Biochemist: The target is BrxF, a P-loop-containing protein of the BREX-3 system from Candidatus Chloroploca. Its sequence is: MAVRREGTLVQHSHLLFSLERFLAVQPYYPCCILAHPDLRQLHEAAAIIRAHYDWPVLSLGAVLSEALRDVVPHQRAQTTHAVLCAALSPVAPGPLLCGEIDLLFEPSLQLDPLRLLREVSRSATIIVLWPGTILAGTLAYAVPAHHHYRTWRSTDLMAECVVSL

The starting design is an 88-residue minibinder: MSKKEKFEKLAAEIVEENEELLDMVAYILAKIKSNSIYKVSERLIKIFIDAVEENVEDEEKAEELIELLKEIVKEQRREARRRRRRRR

Folding the sequences together gives this model.
């Protein structure tokens, strides 16, 4: 029913309500996943959030592509963690928006992207723009046909930390 | 009927006609039933009220629900203050 329409008040309200609920619960891992498979919807959500909260934005692609360029493969996972923590430090305790997360899903990094994001959120509250879906208790990155498609059980996360847009 | 019961009945009618409000109503109702709506931020309450006003076509039902919510918030806030004064 709430099919994509030009910024319907229900969609704005659902996003803002979900974020306020997330902020209020103060979880051990303050990492909120905002999931939608369409990047345009993620960009629109980011715009709404920035208009209401004025939180900074971190591009993980930009930060990591620079930092990992000369890192040997077997050190990339550990280096990624350190780099993200360093990037979060100036804006701790947050919140901040984290987008362009696709590099985390590269198989060569041998990372668990969801675990990593939750771990670094101990440094600052993060709101993650996640290109994927939440369906039937499953959080997915991308779609099944995608080369780097991955899934997690969304029921392993607090309900307030996972939002389907 | 109590205000909580009136709210619950009316909220169910509204959600039946406006399923997109289900998640918000469920949250608000749970807080009302557990006598903890006073802990919910004013910003979150306003977001809920705005969503009801903009999406519920039956303006009388929307207004009644909102008024019940405001009354319940005031009642639970007042009771919470009384409990704090009694604690040592």

Where does it sit?

Structural biologist: Mainly along the target helix carrying Ser13, His14, Leu16, Phe17, Glu20 and Arg21, which it meets with its second and third helices. Every structure and outcome here reflects a computed picture of that interface rather than a measurement.

Biochemist: Each step mutates the working design, meaning the best binder so far. Should I expect aspartate 23 to glutamate with methionine 24 to lysine to boost binding?

Structural biologist: No, expect a decline. Binder Glu23 gains a salt bridge to target Arg21, and Lys24 hydrogen-bonds to target Ser13. But Lys24 loses methionine's contact with target His14, and binder Ile28 leaves target Phe17. A charge may be unwelcome beside that ring, though neither mutation is isolated.

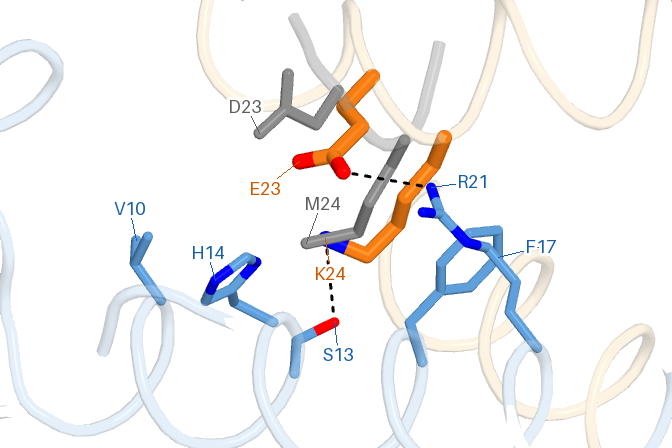
Methionine 24 to lysine and aspartate 23 to glutamate, with old side chains gray, new ones orange, and target residues including Ser13, Phe17 and Arg21 blue. In every panel, a dashed line is a polar contact in that particular model; the text goes by what most predictions agree on, which may be fewer bonds.

Biochemist: How does methionine 24 to leucine with isoleucine 28 to phenylalanine compare with the working design?

Structural biologist: It probably underperforms badly. Both original residues rest against target Phe17, and the mutant cannot be placed reliably. Crowding is conceivable, but there are no new contacts to judge from.

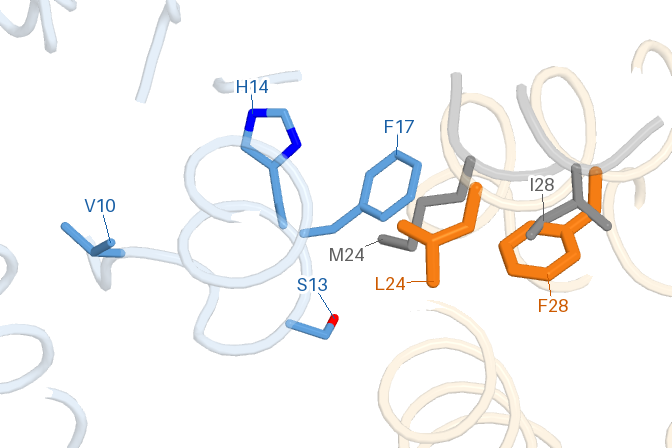
Methionine 24 to leucine and isoleucine 28 to phenylalanine, with target Ser13, His14 and Phe17.

Biochemist: Does methionine 24 to leucine with asparagine 55 to glutamine hurt or help?

Structural biologist: It is predicted to hurt. Methionine spans target Ser13, His14 and Phe17, while the shorter, branched leucine keeps only Phe17. Binder Gln55 gives up target Val10 and merely grazes Ser13. Either loss could matter.

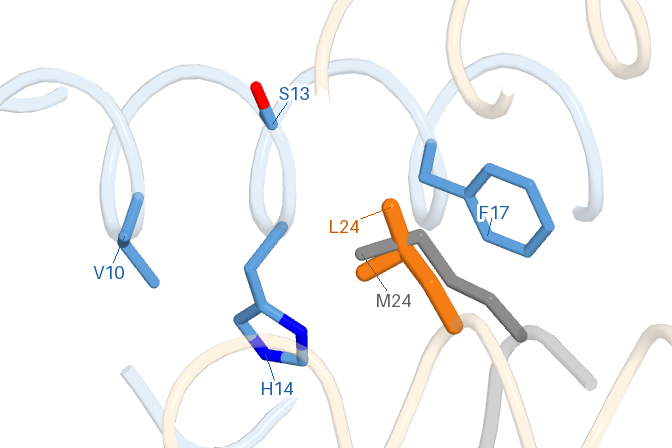
Methionine 24 to leucine, with target Val10, Ser13, His14 and Phe17.

Biochemist: Should I expect a boost from lysine 31 to isoleucine?

Structural biologist: Yes, a boost is predicted, and Ile31 is carried forward. Neither side chain touches the target consistently, but binder Ser41 gains a hydrogen bond to target Glu20, and binder Phe48 meets target Phe17. The hydrophobic replacement may help indirectly, by settling the binder's helices.

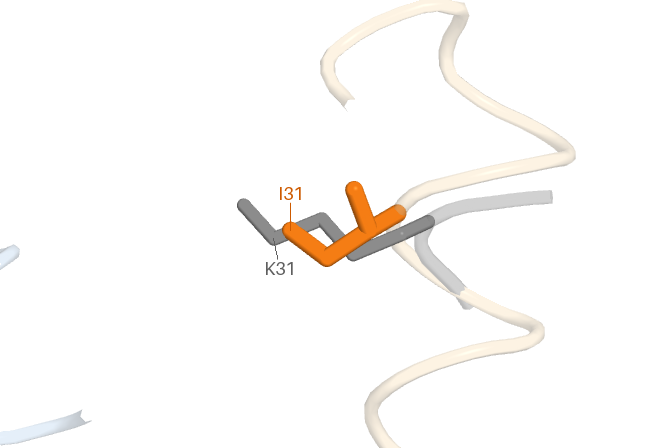
Lysine 31 to isoleucine, with no target residue close enough to draw.

Biochemist: How does valine 40 to phenylalanine compare with this working design?

Structural biologist: It probably falls short. This loop position makes no lasting target contact either way. Binder Arg43 loses a hydrogen bond to the backbone of target His52, so the bulkier ring may act through its neighbours.

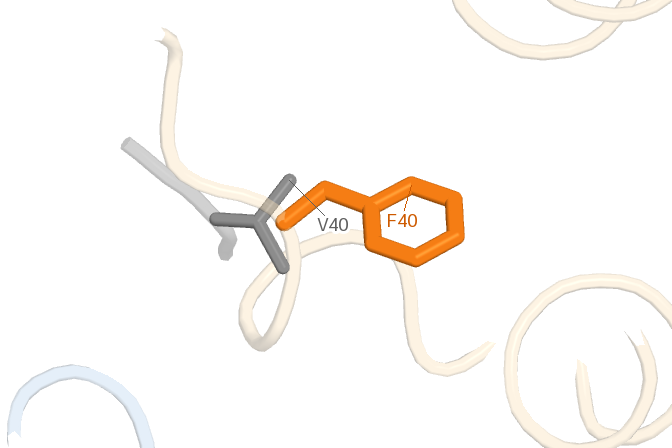
Valine 40 to phenylalanine, with no target residue near enough to show.

Biochemist: Say whether tyrosine 27 to phenylalanine with isoleucine 47 to valine hurts or helps.

Structural biologist: It hurts, in the prediction. Binder Phe27 still lies against target Phe17 and Arg21 without the hydroxyl. Binder Val47 keeps target Leu16 and Phe17 but no longer reaches Ser13. This step cannot separate their effects.

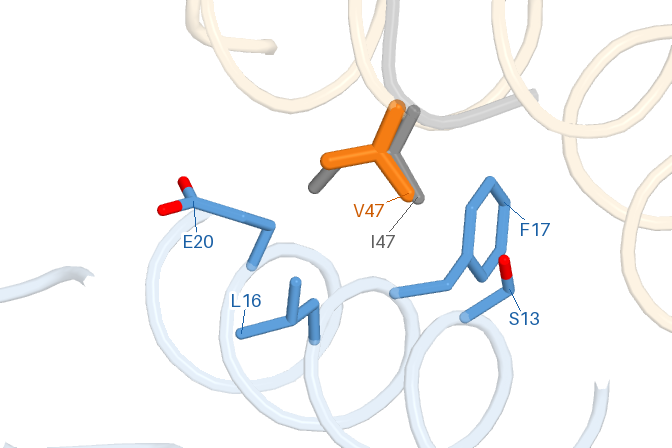
Isoleucine 47 to valine, with target Ser13, Leu16, Phe17 and Glu20.

Biochemist: Should I expect isoleucine 47 to valine alone to improve binding?

Structural biologist: No, expect a decline. One carbon smaller, valine again misses target Ser13, and binder Arg43 loses target His52 and Tyr53. In this setting, the trim seems to loosen the third helix's fit.

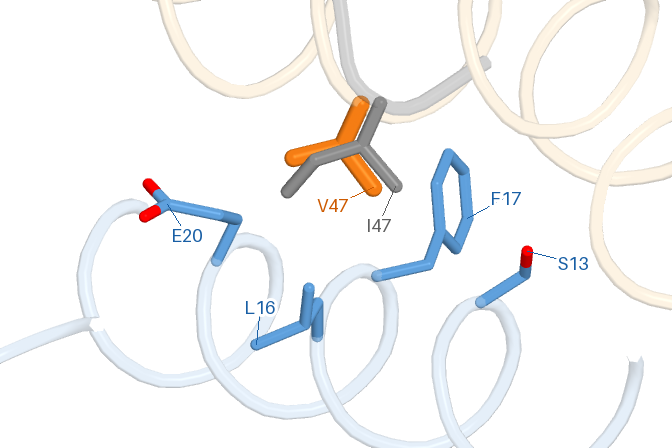
Isoleucine 47 to valine alone, beside target Ser13, Leu16 and Phe17.

Biochemist: Evaluate arginine 43 to glutamine against the working design.

Structural biologist: It probably underperforms. Arginine forms a salt bridge with target Glu20 and leans on Tyr53. Glutamine still touches target Glu20 and hydrogen-bonds to His52, but loses Tyr53 and, being neutral, the salt bridge. That suggests the charge matters.

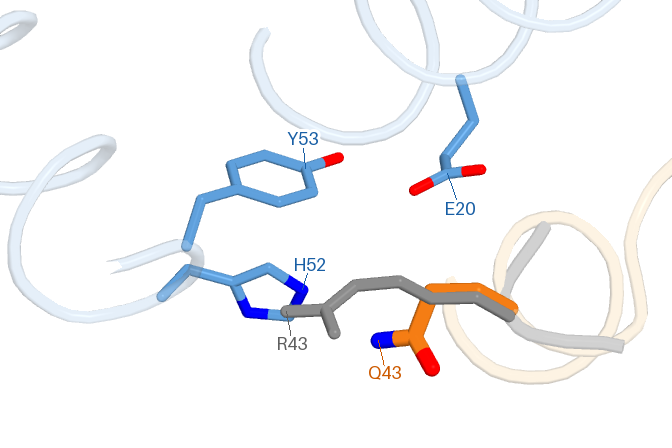
Arginine 43 to glutamine, with target Glu20, His52 and Tyr53.

Biochemist: Does glutamate 20 to valine with tyrosine 27 to valine hurt or help the binder?

Structural biologist: It is predicted to hurt greatly. Binder Val20 keeps target Val10 but loses a backbone hydrogen bond to target His14, which binder Met24 also leaves. Binder Val27 still meets target Phe17 and Arg21. Valine is a poor helix former, so these mutations may unsettle the second helix.

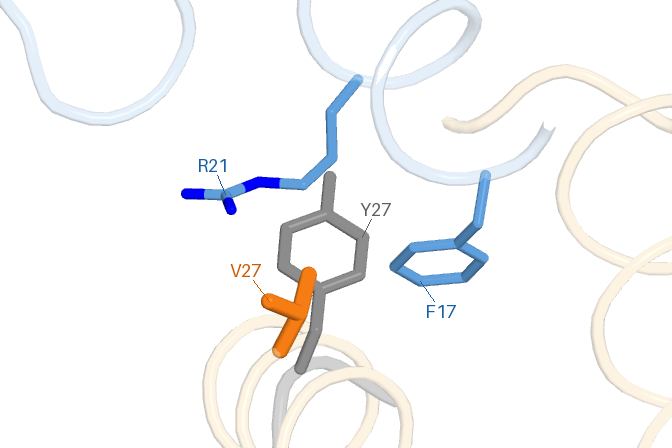
Tyrosine 27 to valine, with target Phe17 and Arg21.

Biochemist: Should I expect a boost from changing the binder's glutamate 20 to lysine?

Structural biologist: No, a decline is expected. Contact with target Val10 survives, but the backbone hydrogen bond to target His14 disappears again, and binder Leu44 parts from target Arg21. Reversing the charge may shift how the binder sits.

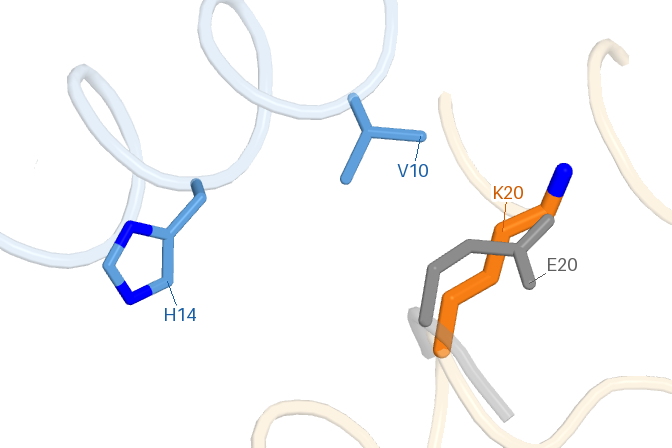
Glutamate 20 to lysine, with target Val10 and His14.

Biochemist: How does arginine 43 to valine measure up?

Structural biologist: It probably does far worse than the working design, and no dependable bound arrangement emerges. Valine has neither the reach nor the charge for arginine's salt bridge to target Glu20, which is a plausible cause.

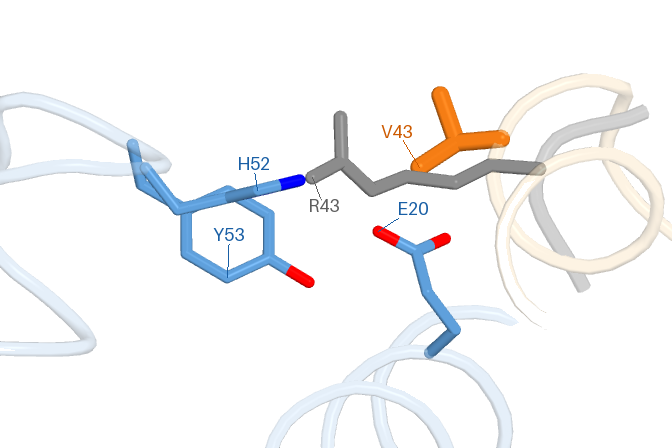
Arginine 43 to valine, with target Glu20, His52 and Tyr53.

Biochemist: Say whether valine 40 to phenylalanine with isoleucine 47 to valine hurts or helps.

Structural biologist: It is predicted to help greatly, and both are kept, although each alone sets back the same working design. Binder Phe40 still has no stable target partner, and Val47 holds target Leu16 and Phe17 without Ser13. Elsewhere, binder Tyr27 now touches and hydrogen-bonds to target Glu160. Meanwhile, binder Ser41 and Arg43 lose their hydrogen bonds to target Glu20 and His52, respectively, and binder Glu20 nears the like-charged target Glu6. The pair may reseat the binder, though local contacts don't explain why it takes both.

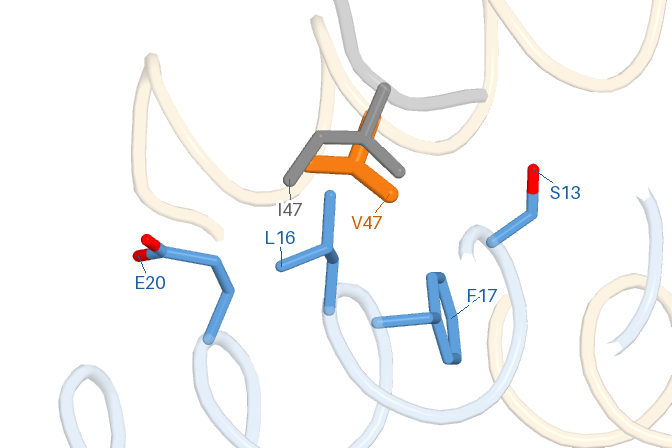
Isoleucine 47 to valine, shown with target Ser13, Leu16, Phe17 and Glu20.

Biochemist: Should I expect glutamate 20 to arginine with isoleucine 28 to phenylalanine to improve this binder?

Structural biologist: No, expect a steep decline. Arginine might relieve repulsion from target Glu6, but the binder finds no convincing placement. The earlier Phe28 mutant behaves likewise, hinting that a ring fits poorly beside target Phe17, though neither step isolates it.

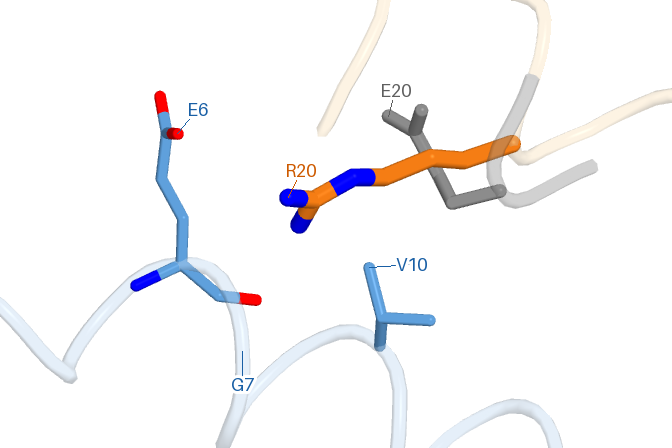
Glutamate 20 to arginine, with target Glu6, Gly7 and Val10.

Biochemist: Evaluate phenylalanine 48 to methionine against the working design.

Structural biologist: It probably underperforms by a wide margin. The binder's ring meets target Phe17, whereas methionine makes no consistent target contact. Binder Met24 also loses target His14, and binder Tyr27 no longer nestles against target Glu160. A rigid aromatic here may brace the wider interface.

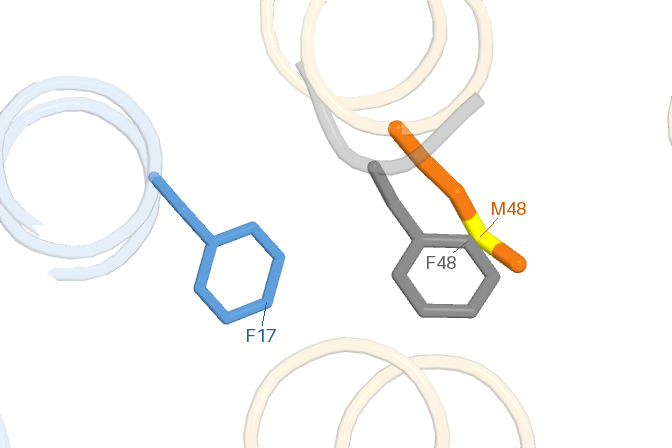
Phenylalanine 48 to methionine, with target Phe17.

Biochemist: Does arginine 43 to alanine hurt or help?

Structural biologist: As modelled, it hurts badly. Alanine still touches target Glu20 but cannot form the salt bridge. Binder Lys39 also loses its contact with target Val25 and its salt bridge to target Glu160. As with glutamine, touching the acid without pairing charges seems insufficient.

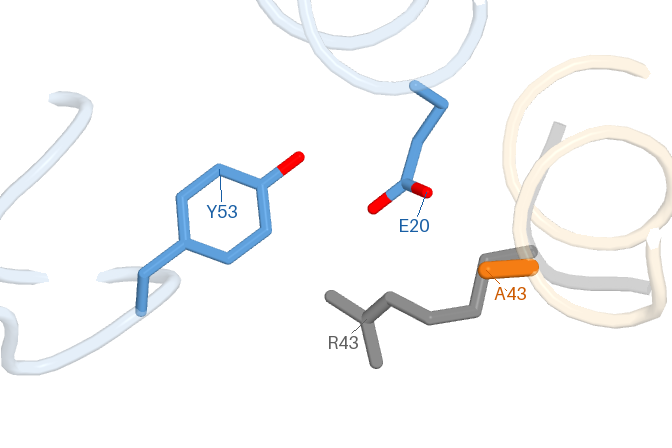
Arginine 43 to alanine, with target Glu20 and Tyr53.

Biochemist: Should I expect serine 41 to alanine with valine 47 to leucine to boost binding?

Structural biologist: No, expect a large drop. Binder Ala41 loses serine's glancing contacts with target Glu20 and Ala24. Binder Leu47 adds target Glu20 to Leu16 and Phe17, yet binder Lys39 comes away from target Val25 and Glu160. Either mutation might displace the loop carrying that lysine.

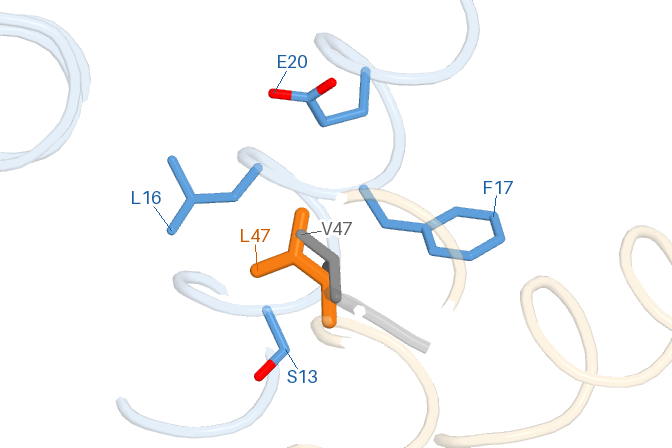
Valine 47 to leucine, with target Leu16, Phe17 and Glu20.

Biochemist: How does serine 36 to alanine compare with the working design?

Structural biologist: It probably outperforms it, so Ala36 stays. Neither version of this loop residue engages the target steadily. Binder Glu20 loses contact with target Val10 and moves away from target Glu6, perhaps easing repulsion, but the contacts offer no direct explanation.

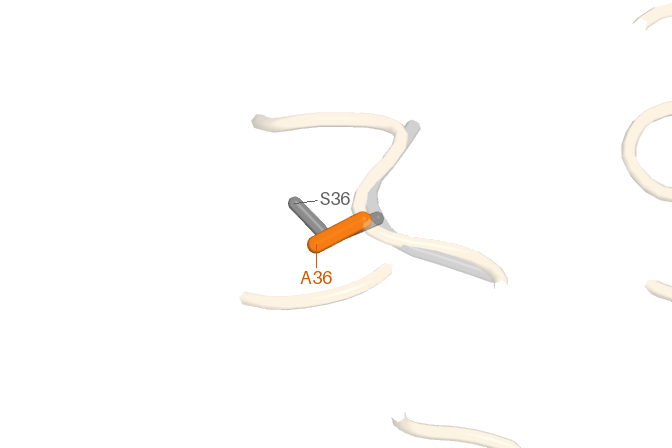
Serine 36 to alanine, with no target residue close enough to appear.

Biochemist: Which design comes out best overall?

Structural biologist: The one combining lysine 31 to isoleucine, serine 36 to alanine, valine 40 to phenylalanine and isoleucine 47 to valine. It is predicted to be far better than the start, with a confidently modelled interface. Its sequence is: MSKKEKFEKLAAEIVEENEELLDMVAYILAIIKSNAIYKFSERLIKVFIDAVEENVEDEEKAEELIELLKEIVKEQRREARRRRRRRR

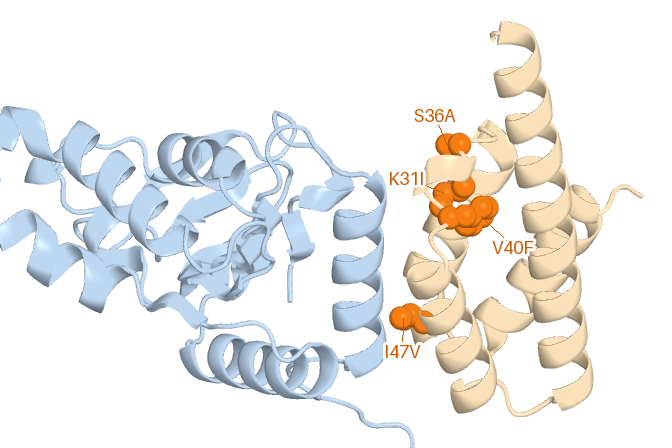
The whole final complex, with the target pale blue, the binder pale orange and side chains that differ from the start as orange spheres.

Biochemist: So what does this target want from a binder?

Structural biologist: The predictions favor a hydrophobic cluster around target Phe17, built from binder Met24, Tyr27, Ile28, Leu44, Val47 and an aromatic Phe48. Around it they favor partners for the target's acids: binder Arg43 for Glu20, and binder Lys39 and Tyr27 for Glu160. They also favor binder Ile31 and Ala36 away from direct contact, and Phe40 and Val47 as a pair rather than singly.

On the binder, they argue against neutral replacements for Arg43, methionine at 48 and lysine at 20. Less certainly, because those mutations come in pairs, they discourage replacing Met24 or Tyr27, or putting phenylalanine at 28 or leucine at 47.